Tuning a minibinder against an SRPBCC family protein

The target, an SRPBCC family protein from Actinomycetota or possibly one domain of it: MHTFTTGRAETRSISIAAPPEAVLGVVADGGRLPEWAPAFARAARRDGDGWLVDGGAAEFRIRLRVARELGTVDILRPADPPSGAFLRVLPNEQGSELLFTLLFPGATPEEAVAGQMATVETELEAVRALSEAAAGAWGRLRSPRAPG

The starting minibinder, 93 residues long: YVLWTDDPKENAAMALNQIEAIAEGRGGLDDPEERRRLYRSVAEVFRVAIERAESPEELEELLELYDRFIAAVMKNGDEEEVEEVVEELEERS

The predicted pose of the binder on its target:
């Protein structure tokens, strides 16, 4: 007799040519969700210790559970236990590796899982673009270089 | 992405956000094959929610959300995928 069961977990990762601080600047800020996850959040505004997200068809509340020194960002729906999207930012030489994990009910068909993970891949590409742009701008400010 | 909860109706509403975002031009997924996979993902969410509906009121709310899902897929110009999604859902219900 088993008393503990699991659903299915899927993780995607992306290498980012930016330091972990730049990546965390994007993903640890709930107000920036519309910039990289527009299908999840059309808009987001702070609401107490969390965020009120307008997804278009539905409005819902989330909380970000962040441990910046560990590089962790959990984007949580209010529940007991909490459910959510689990992001991990690792140093990768001079840049970062960003991991994004979703959990699915165990009976979810493969094609349905693939559909959700395709949107995650698009969102990871957006985080990379935002993070690398931020790192480039910061580098120009710290190291004023000659034109050309 | 969808933040899965233990409430199938909330999951369906969040999944509908993904499809309506695409129909409004803010969701991405320009590749028709990737859109088809997402439609199957969202259809599965609705199938589970409809199967687990606990009252006629809850079922009616889910069917209204489902109608919006179908309308959004058609607005994207993906009519062939609508037929596949409807057939798959009907076979499993």
């Amino acid at each position: 007799m088993h008393t503990f069961t699991t659903g299915r977990a899927e993780t995607r990762s992306i290498s980012i040519a930016a330091p972990p601080e730049a990546v965390l600047g994007v993903v640890a800020d709930g107000g920036r969700l519309p910039e990289w996850a527009p299908a999840f959040a059309r808009a987001a505004r702070r609401d107490g210790d969390g965020w009120l997200v307008d997804g278009g068809a539905a409005e819902f509340r989330i909380r970000l559970r962040v441990a910046r020194e560990l590089g962790t960002v959990d984007i949580l729906r209010p529940a007991d236990p909490p459910s959510g999207a689990f992001l991990r930012v690792l140093p990768n030489e001079q840049g970062s590796e960003l991991l994004f994990t979703l959990l699915f009910p165990g009976a979810t068909p493969e094609e349905a899982v693939a559909g959700q993970m395709a949107t995650v891949e698009t969102e990871l590409e957006a985080v990379r673009a935002l993070s690398e742009a931020a790192a480039g701008a910061w580098g120009r400010l710290r190291s004023p270089r000659a034109p050309g | 992405y969808v933040l899965w909860t233990d409430d199938p109706k909330e999951n369906a509403a969040m999944a509908l956000n993904q499809i309506e975002a695409i129909a409004e031009g803010r969701g991405g997924l320009d590749d028709p094959e990737e859109r088809r996979r997402l439609y199957r993902s969202v259809a599965e969410v609705f199938r589970v929610a409809i199967e687990r509906a606990e009252s006629p009121e809850e079922l009616e709310e889910l069917l209204e959300l489902y109608d919006r899902f179908i309308a959004a897929v058609m607005k994207n110009g993906d009519e062939e995928e609508v037929e596949e999604v409807v057939e798959e859902l009907e076979e499993r219900s």

The site combines a hydrophobic pocket (target F40, I75, A85, F100, L102), loops around A39 and A57, a strand carrying R77, and a helical stretch from E111 to E123. The binder meets it with its N-terminal tail, its helices and a connecting loop. Nothing here is measured experimentally: structures and binding effects are both computed predictions. Each round is compared with the parent sequence, the best design so far, and replacements are always in the binder.

1. What does Q to H at position 18 do? The modelled interaction gets much weaker. Q18, in the binder's first helix, hydrogen-bonds to target Q116, whereas the histidine variant cannot be placed reliably on the target. The ring may be unable to reproduce the reach and geometry of glutamine's amide.

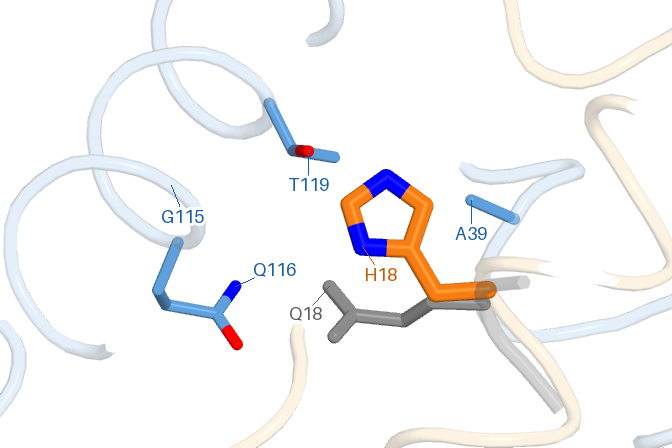
Q to H at position 18 near target A39, Q116 and T119, with the old side chain gray, the new one orange and target residues blue. In every panel, a dashed line is a polar contact in that particular model; only those that persist from model to model count as bonds in the text.

2. How does Q to D at position 18 fare? It is expected to hurt badly, and again no dependable bound arrangement emerges. Aspartate is shorter, charged and unable to donate a side-chain hydrogen bond, so it probably cannot maintain the link to target Q116.

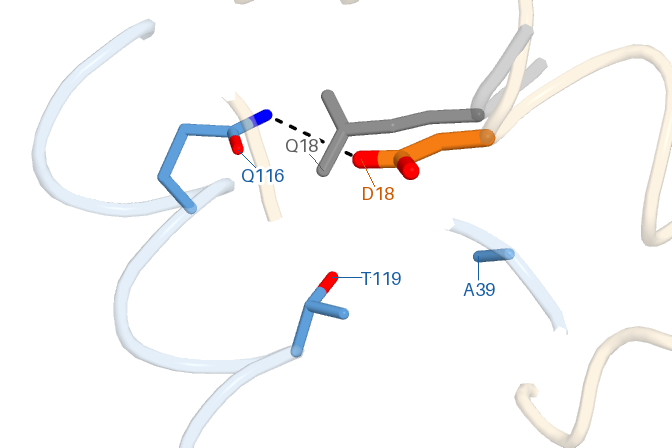
Q to D at position 18, beside target A39, Q116 and T119.

3. What follows from T to F at position 5? The modelled interaction weakens sharply. T5, in the binder's tail, only grazes target R77 and S83. A phenyl ring might crowd that edge, but the variant's placement is too uncertain to show this.

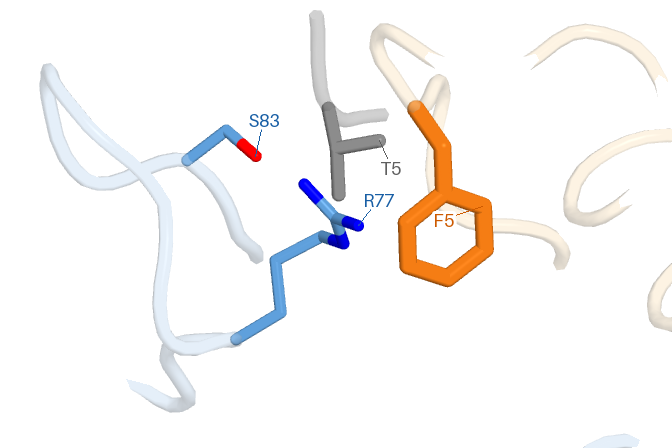
T to F at position 5, beside target R77 and S83.

4. What happens with Y replacing W at position 4, N to S at position 17 and G to A at position 27? The modelled interaction gets stronger, and all three enter the parent sequence. Y4 keeps the backbone hydrogen bond to target S83 while trading contact with target F104 for Q116. S17 hydrogen-bonds to the target backbone at G55 as well as A57 and A58, suggesting that a small hydroxyl fits this loop well. Binder A27, in the connecting loop, rests against target P38. No single replacement can take the credit.

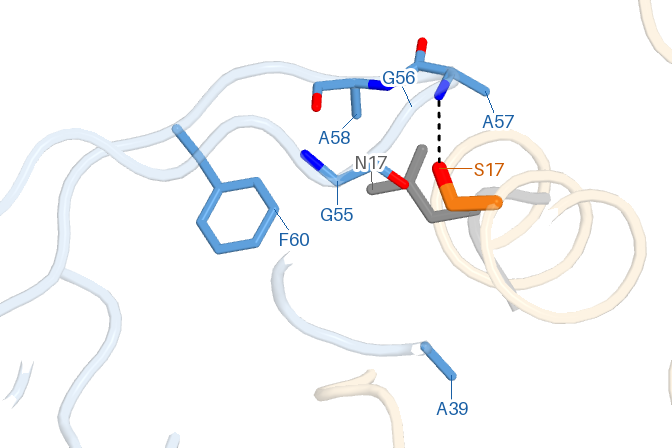
N to S at position 17, beside target G55, A57 and A58.

5. What comes of Y to M at position 1, R to F at position 26 and L to D at position 29? Together they are expected to hurt greatly. M1 touches less of the pocket than tyrosine, F26 gives up a hydrogen bond to the backbone of target P38, and D29 finds no lasting partner. The binder also shifts, breaking the bond from its Q18 to target Q116. Each replacement's share is unknown.

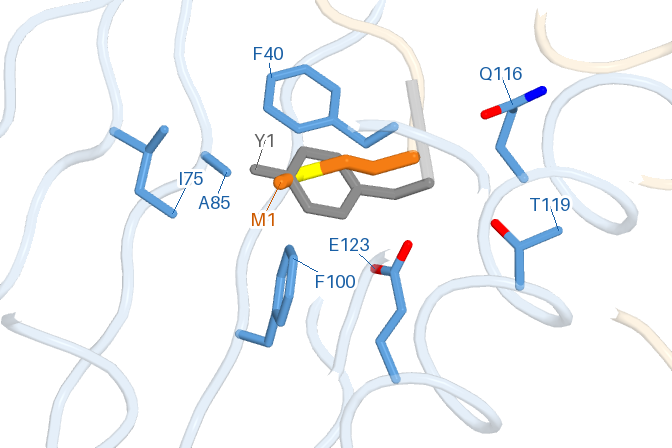
Y to M at position 1, among target F40, F100 and E123.

6. How do Y to I at position 4, L to K at position 16 and E to D at position 44 combine? The result is a far weaker modelled interaction. K16 and D44 retain their respective contacts with target A57 and P109. I4, however, lies against target F104 and T108 and loses the backbone bond to target S83. A displaced tail is a plausible cause, though this round does not isolate it.

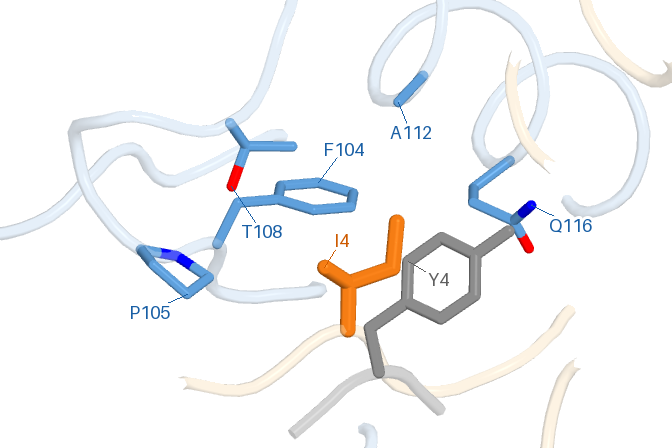
Y to I at position 4, near target F104, T108 and Q116.

7. What is the effect of V to R at position 2? It makes the modelled interaction much weaker. V2 bonds through its backbone to target Q116, while R2 reaches target F40 and L102 and forms a salt bridge with E123. Binder Y1 loses target A37 and F40 and moves toward F104. The new charge pair apparently cannot repay dislodging the first residue.

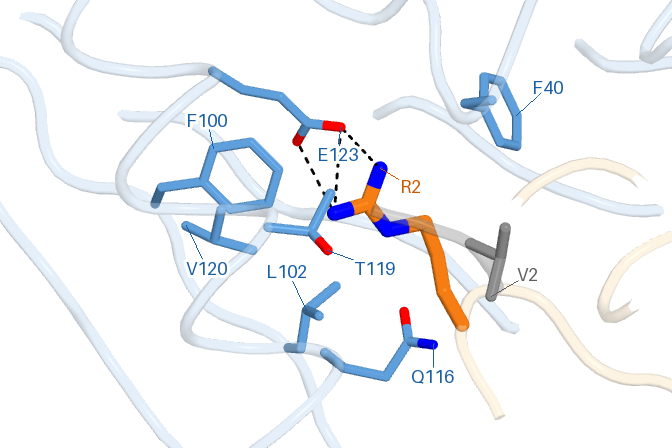
V to R at position 2, among target F40, L102, Q116 and E123.

8. What about Y to F at position 1, E to F at position 10 and A to E at position 13? The modelled interaction is about unchanged, so the parent sequence stays. F1 fills the pocket much as tyrosine does. In the first helix, F10 exchanges a salt bridge to target R77 for contact with target F60, and E13 remains peripheral. Gains and losses may cancel, or each may be small.

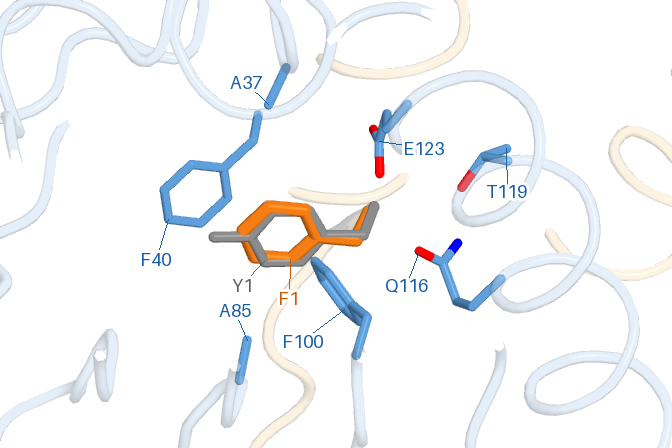
Y to F at position 1, among target F40, A85, F100 and E123.

9. Where does Y to I at position 1 lead? This replacement is expected to help, and it is carried forward. I1 gives up target W36, A37 and L102 but still nestles against F40, A85 and F100, with its backbone bonded to target T119 and E123. Binder L3 gains contact with target I75, and binder T5 with target R77. A compact nonpolar group may let the rest of the tail settle better.

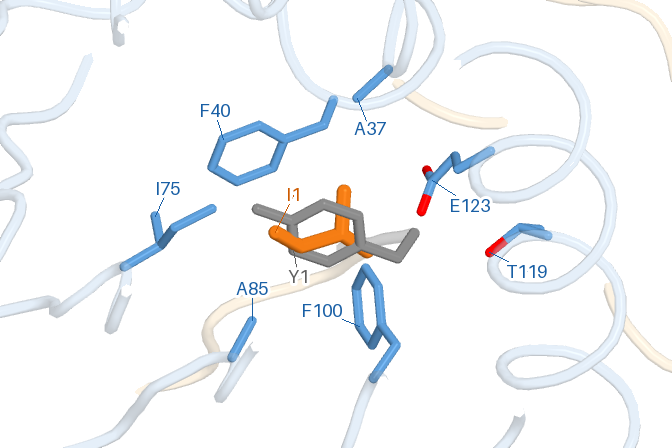
Y to I at position 1, among target F40, I75, A85 and F100.

10. Does D to G at position 6 matter? It is expected to make little difference and is not kept. D6, in the binder's tail, merely brushes target D80, and glycine makes no persistent contact, consistent with a position at the fringe of the interface.

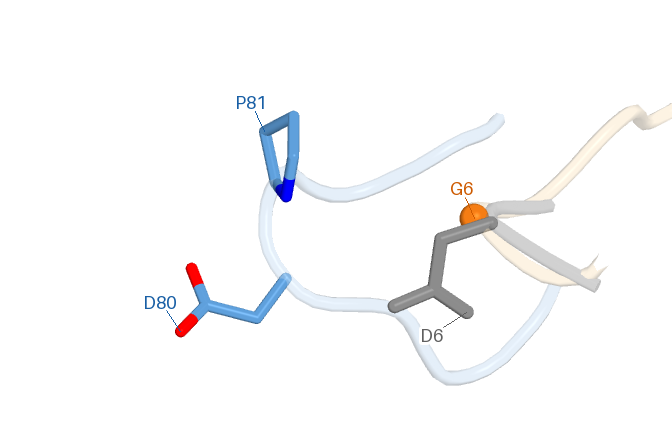
D to G at position 6, near target D80 and P81.

11. How does I to F at position 1 compare? The modelled interaction holds about level, and isoleucine stays. The ring reaches further, adding target L33, W36, A37 and L102, but the backbone bond to target T119 disappears. Wider nonpolar contact may simply offset that loss.

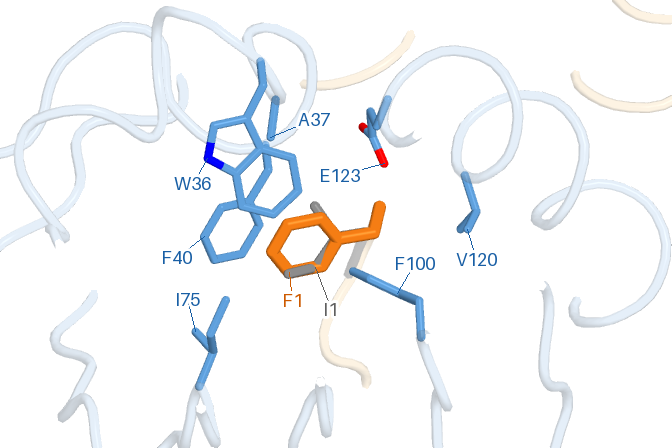
I to F at position 1, among target W36, A37, F40 and F100.

12. And I to H at position 1? Here the modelled interaction gets far weaker. H1 keeps the backbone bonds and adds a side-chain hydrogen bond to target E123, but loses target A85. Burying a polar imidazole beside target F40 and F100 probably costs more than the extra bond returns.

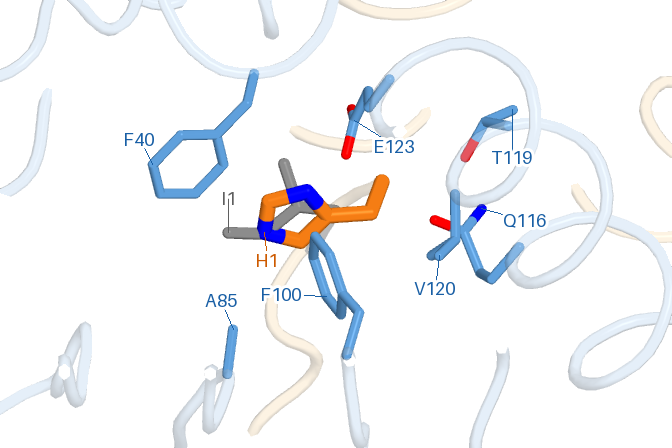
I to H at position 1, among target F40, F100 and E123.

13. What does A to M at position 21 bring? It is expected to hurt considerably. A21, in the binder's first helix, sits against target A39, while methionine extends to target R42, G55 and G56 too. Meanwhile binder I1 loses target A85 and its bond to T119, suggesting that extra bulk here pries the binder out of position.

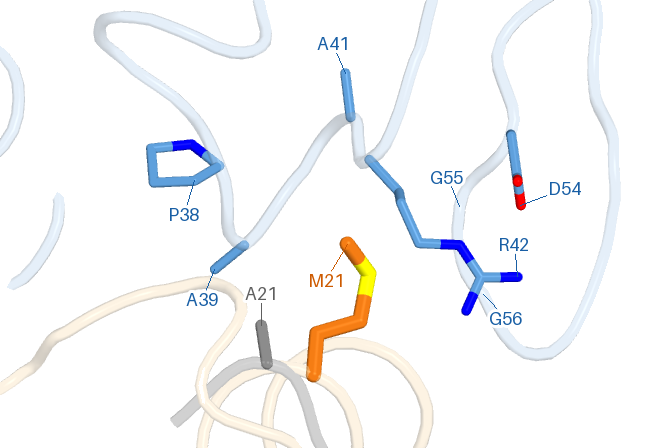
A to M at position 21, near target A39, R42, G55 and G56.

14. What results from L to F at position 29? The modelled interaction gets weaker. This binder loop residue keeps target A118 and adds T119, but binder I1 loses target A85 and binder R37 loses target A114. The larger ring may disturb the fit elsewhere.

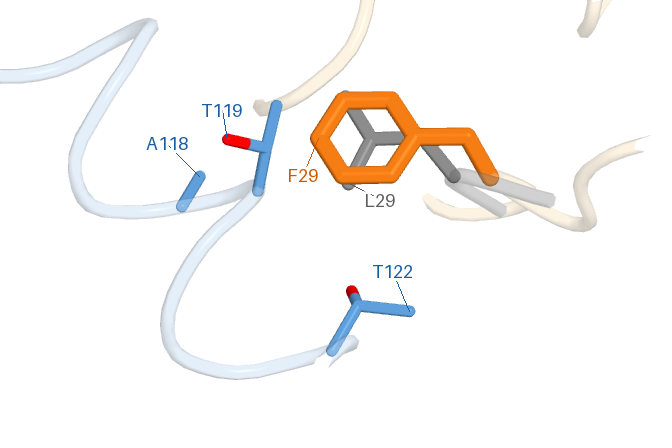
L to F at position 29, beside target A118, T119 and T122.

15. How does L to H at position 38 turn out? A large weakening of the modelled interaction follows. L38, in the binder's second helix, leans on target T119, whereas histidine touches G115 instead. Binder I1 also loses its bond to target T119. A flat, polar ring seems a poor substitute for leucine between these helices.

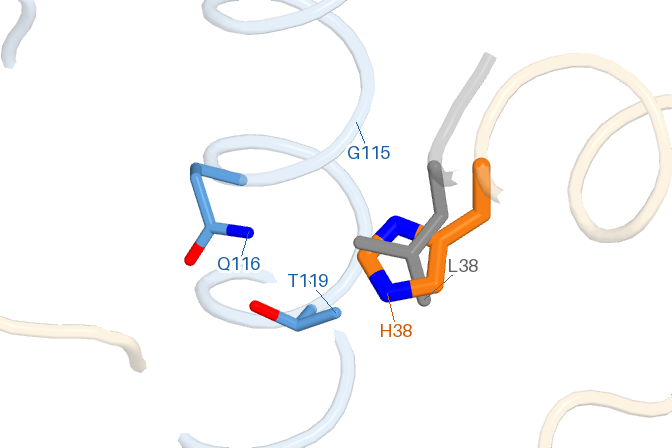
L to H at position 38, beside target G115, Q116 and T119.

16. What do L to W at position 3, D to R at position 6 and S to L at position 17 do together? They are expected to hurt severely. W3 adds contacts with target S83 and L102, and R6 meets target P81, but binder Y4 loses its backbone bond to S83. L17 touches the target loop at G55 and A57 yet cannot make serine's hydrogen bonds. These lost bonds may outweigh the added packing, although the replacements cannot be judged separately.

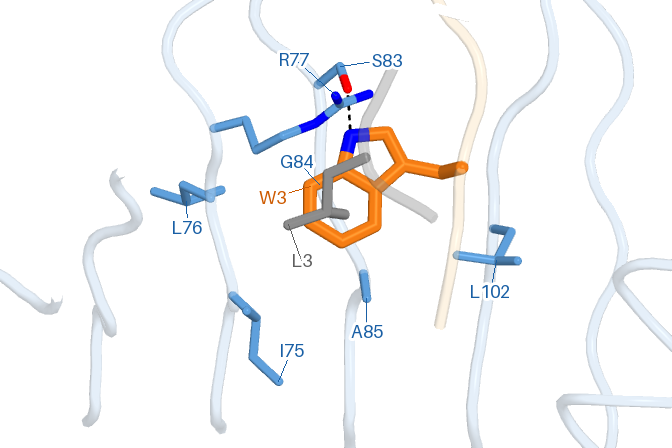
L to W at position 3, among target I75, R77, S83 and L102.

17. What changes with E to D at position 34? The modelled interaction strengthens, and D34 joins the parent sequence. Either side chain reaches from the second helix to target A118, but glutamate also lies close to the negatively charged target E121. Shortening it likely eases repulsion while preserving the contact.

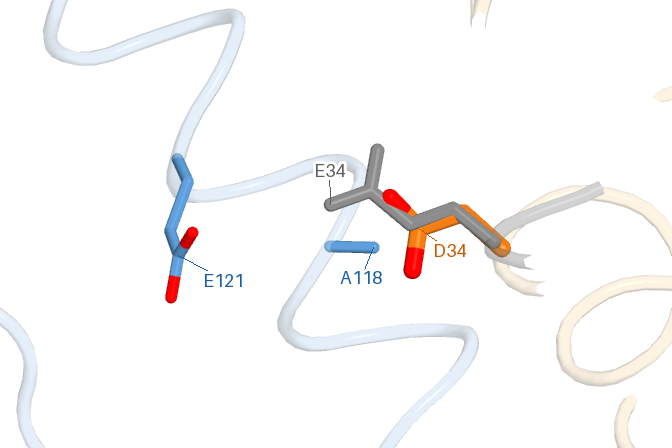
E to D at position 34, beside target A118 and E121.

18. What happens with L to S at position 38? The modelled interaction becomes much weaker. Leucine covers target G115, Q116 and T119 in this parent sequence, while serine scarcely reaches G115. As with histidine here, binder I1 loses target A85 and its bond to T119, so leucine's nonpolar bulk may also steady the tail.

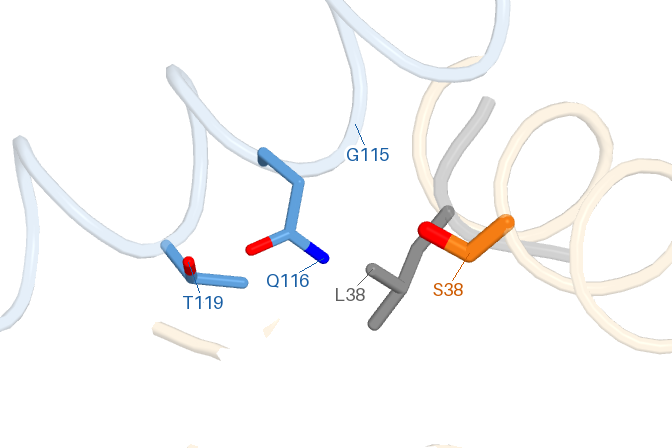
L to S at position 38, beside target G115, Q116 and T119.

The best design comes from round 17 and carries Y to I at position 1, W to Y at position 4, N to S at position 17, G to A at position 27 and E to D at position 34. Its modelled interaction is much stronger than the starting design's, and its interface is predicted with confidence.

Its sequence: IVLYTDDPKENAAMALSQIEAIAEGRAGLDDPEDRRRLYRSVAEVFRVAIERAESPEELEELLELYDRFIAAVMKNGDEEEVEEVVEELEERS

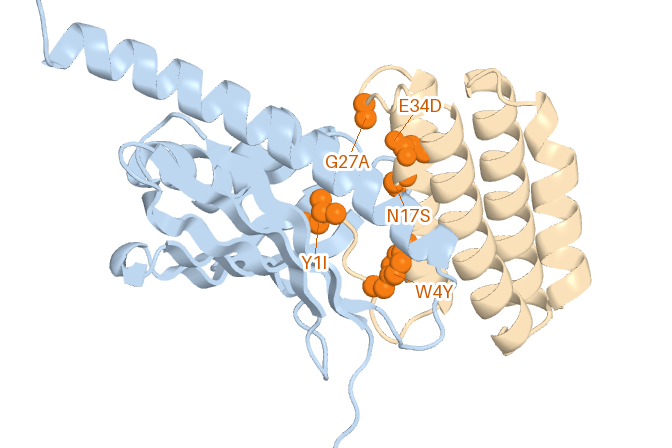
The final complex, with the target pale blue, the binder pale orange and side chains that differ from the start as orange spheres.

The predictions favor a tail seated in the target's hydrophobic pocket, with isoleucine or phenylalanine at binder position 1, valine at 2, leucine at 3, and the backbone of position 4 bonded to target S83. In the first helix, they favor a small hydrogen-bond donor at 17 for the target's G55 to A58 loop, glutamine at 18 for target Q116, and alanine at 21. Binder Y4, S17 and A27 are supported only as a group. Facing the target helix, they favor leucines at 29 and 38 and the shorter acid at 34.

The predictions argue against histidine at binder position 1, arginine at 2, histidine or aspartate at 18, added bulk at 5, 21 or 29, and polar side chains at 38. Extra contacts that unseat the tail are generally expected to cost more than they gain.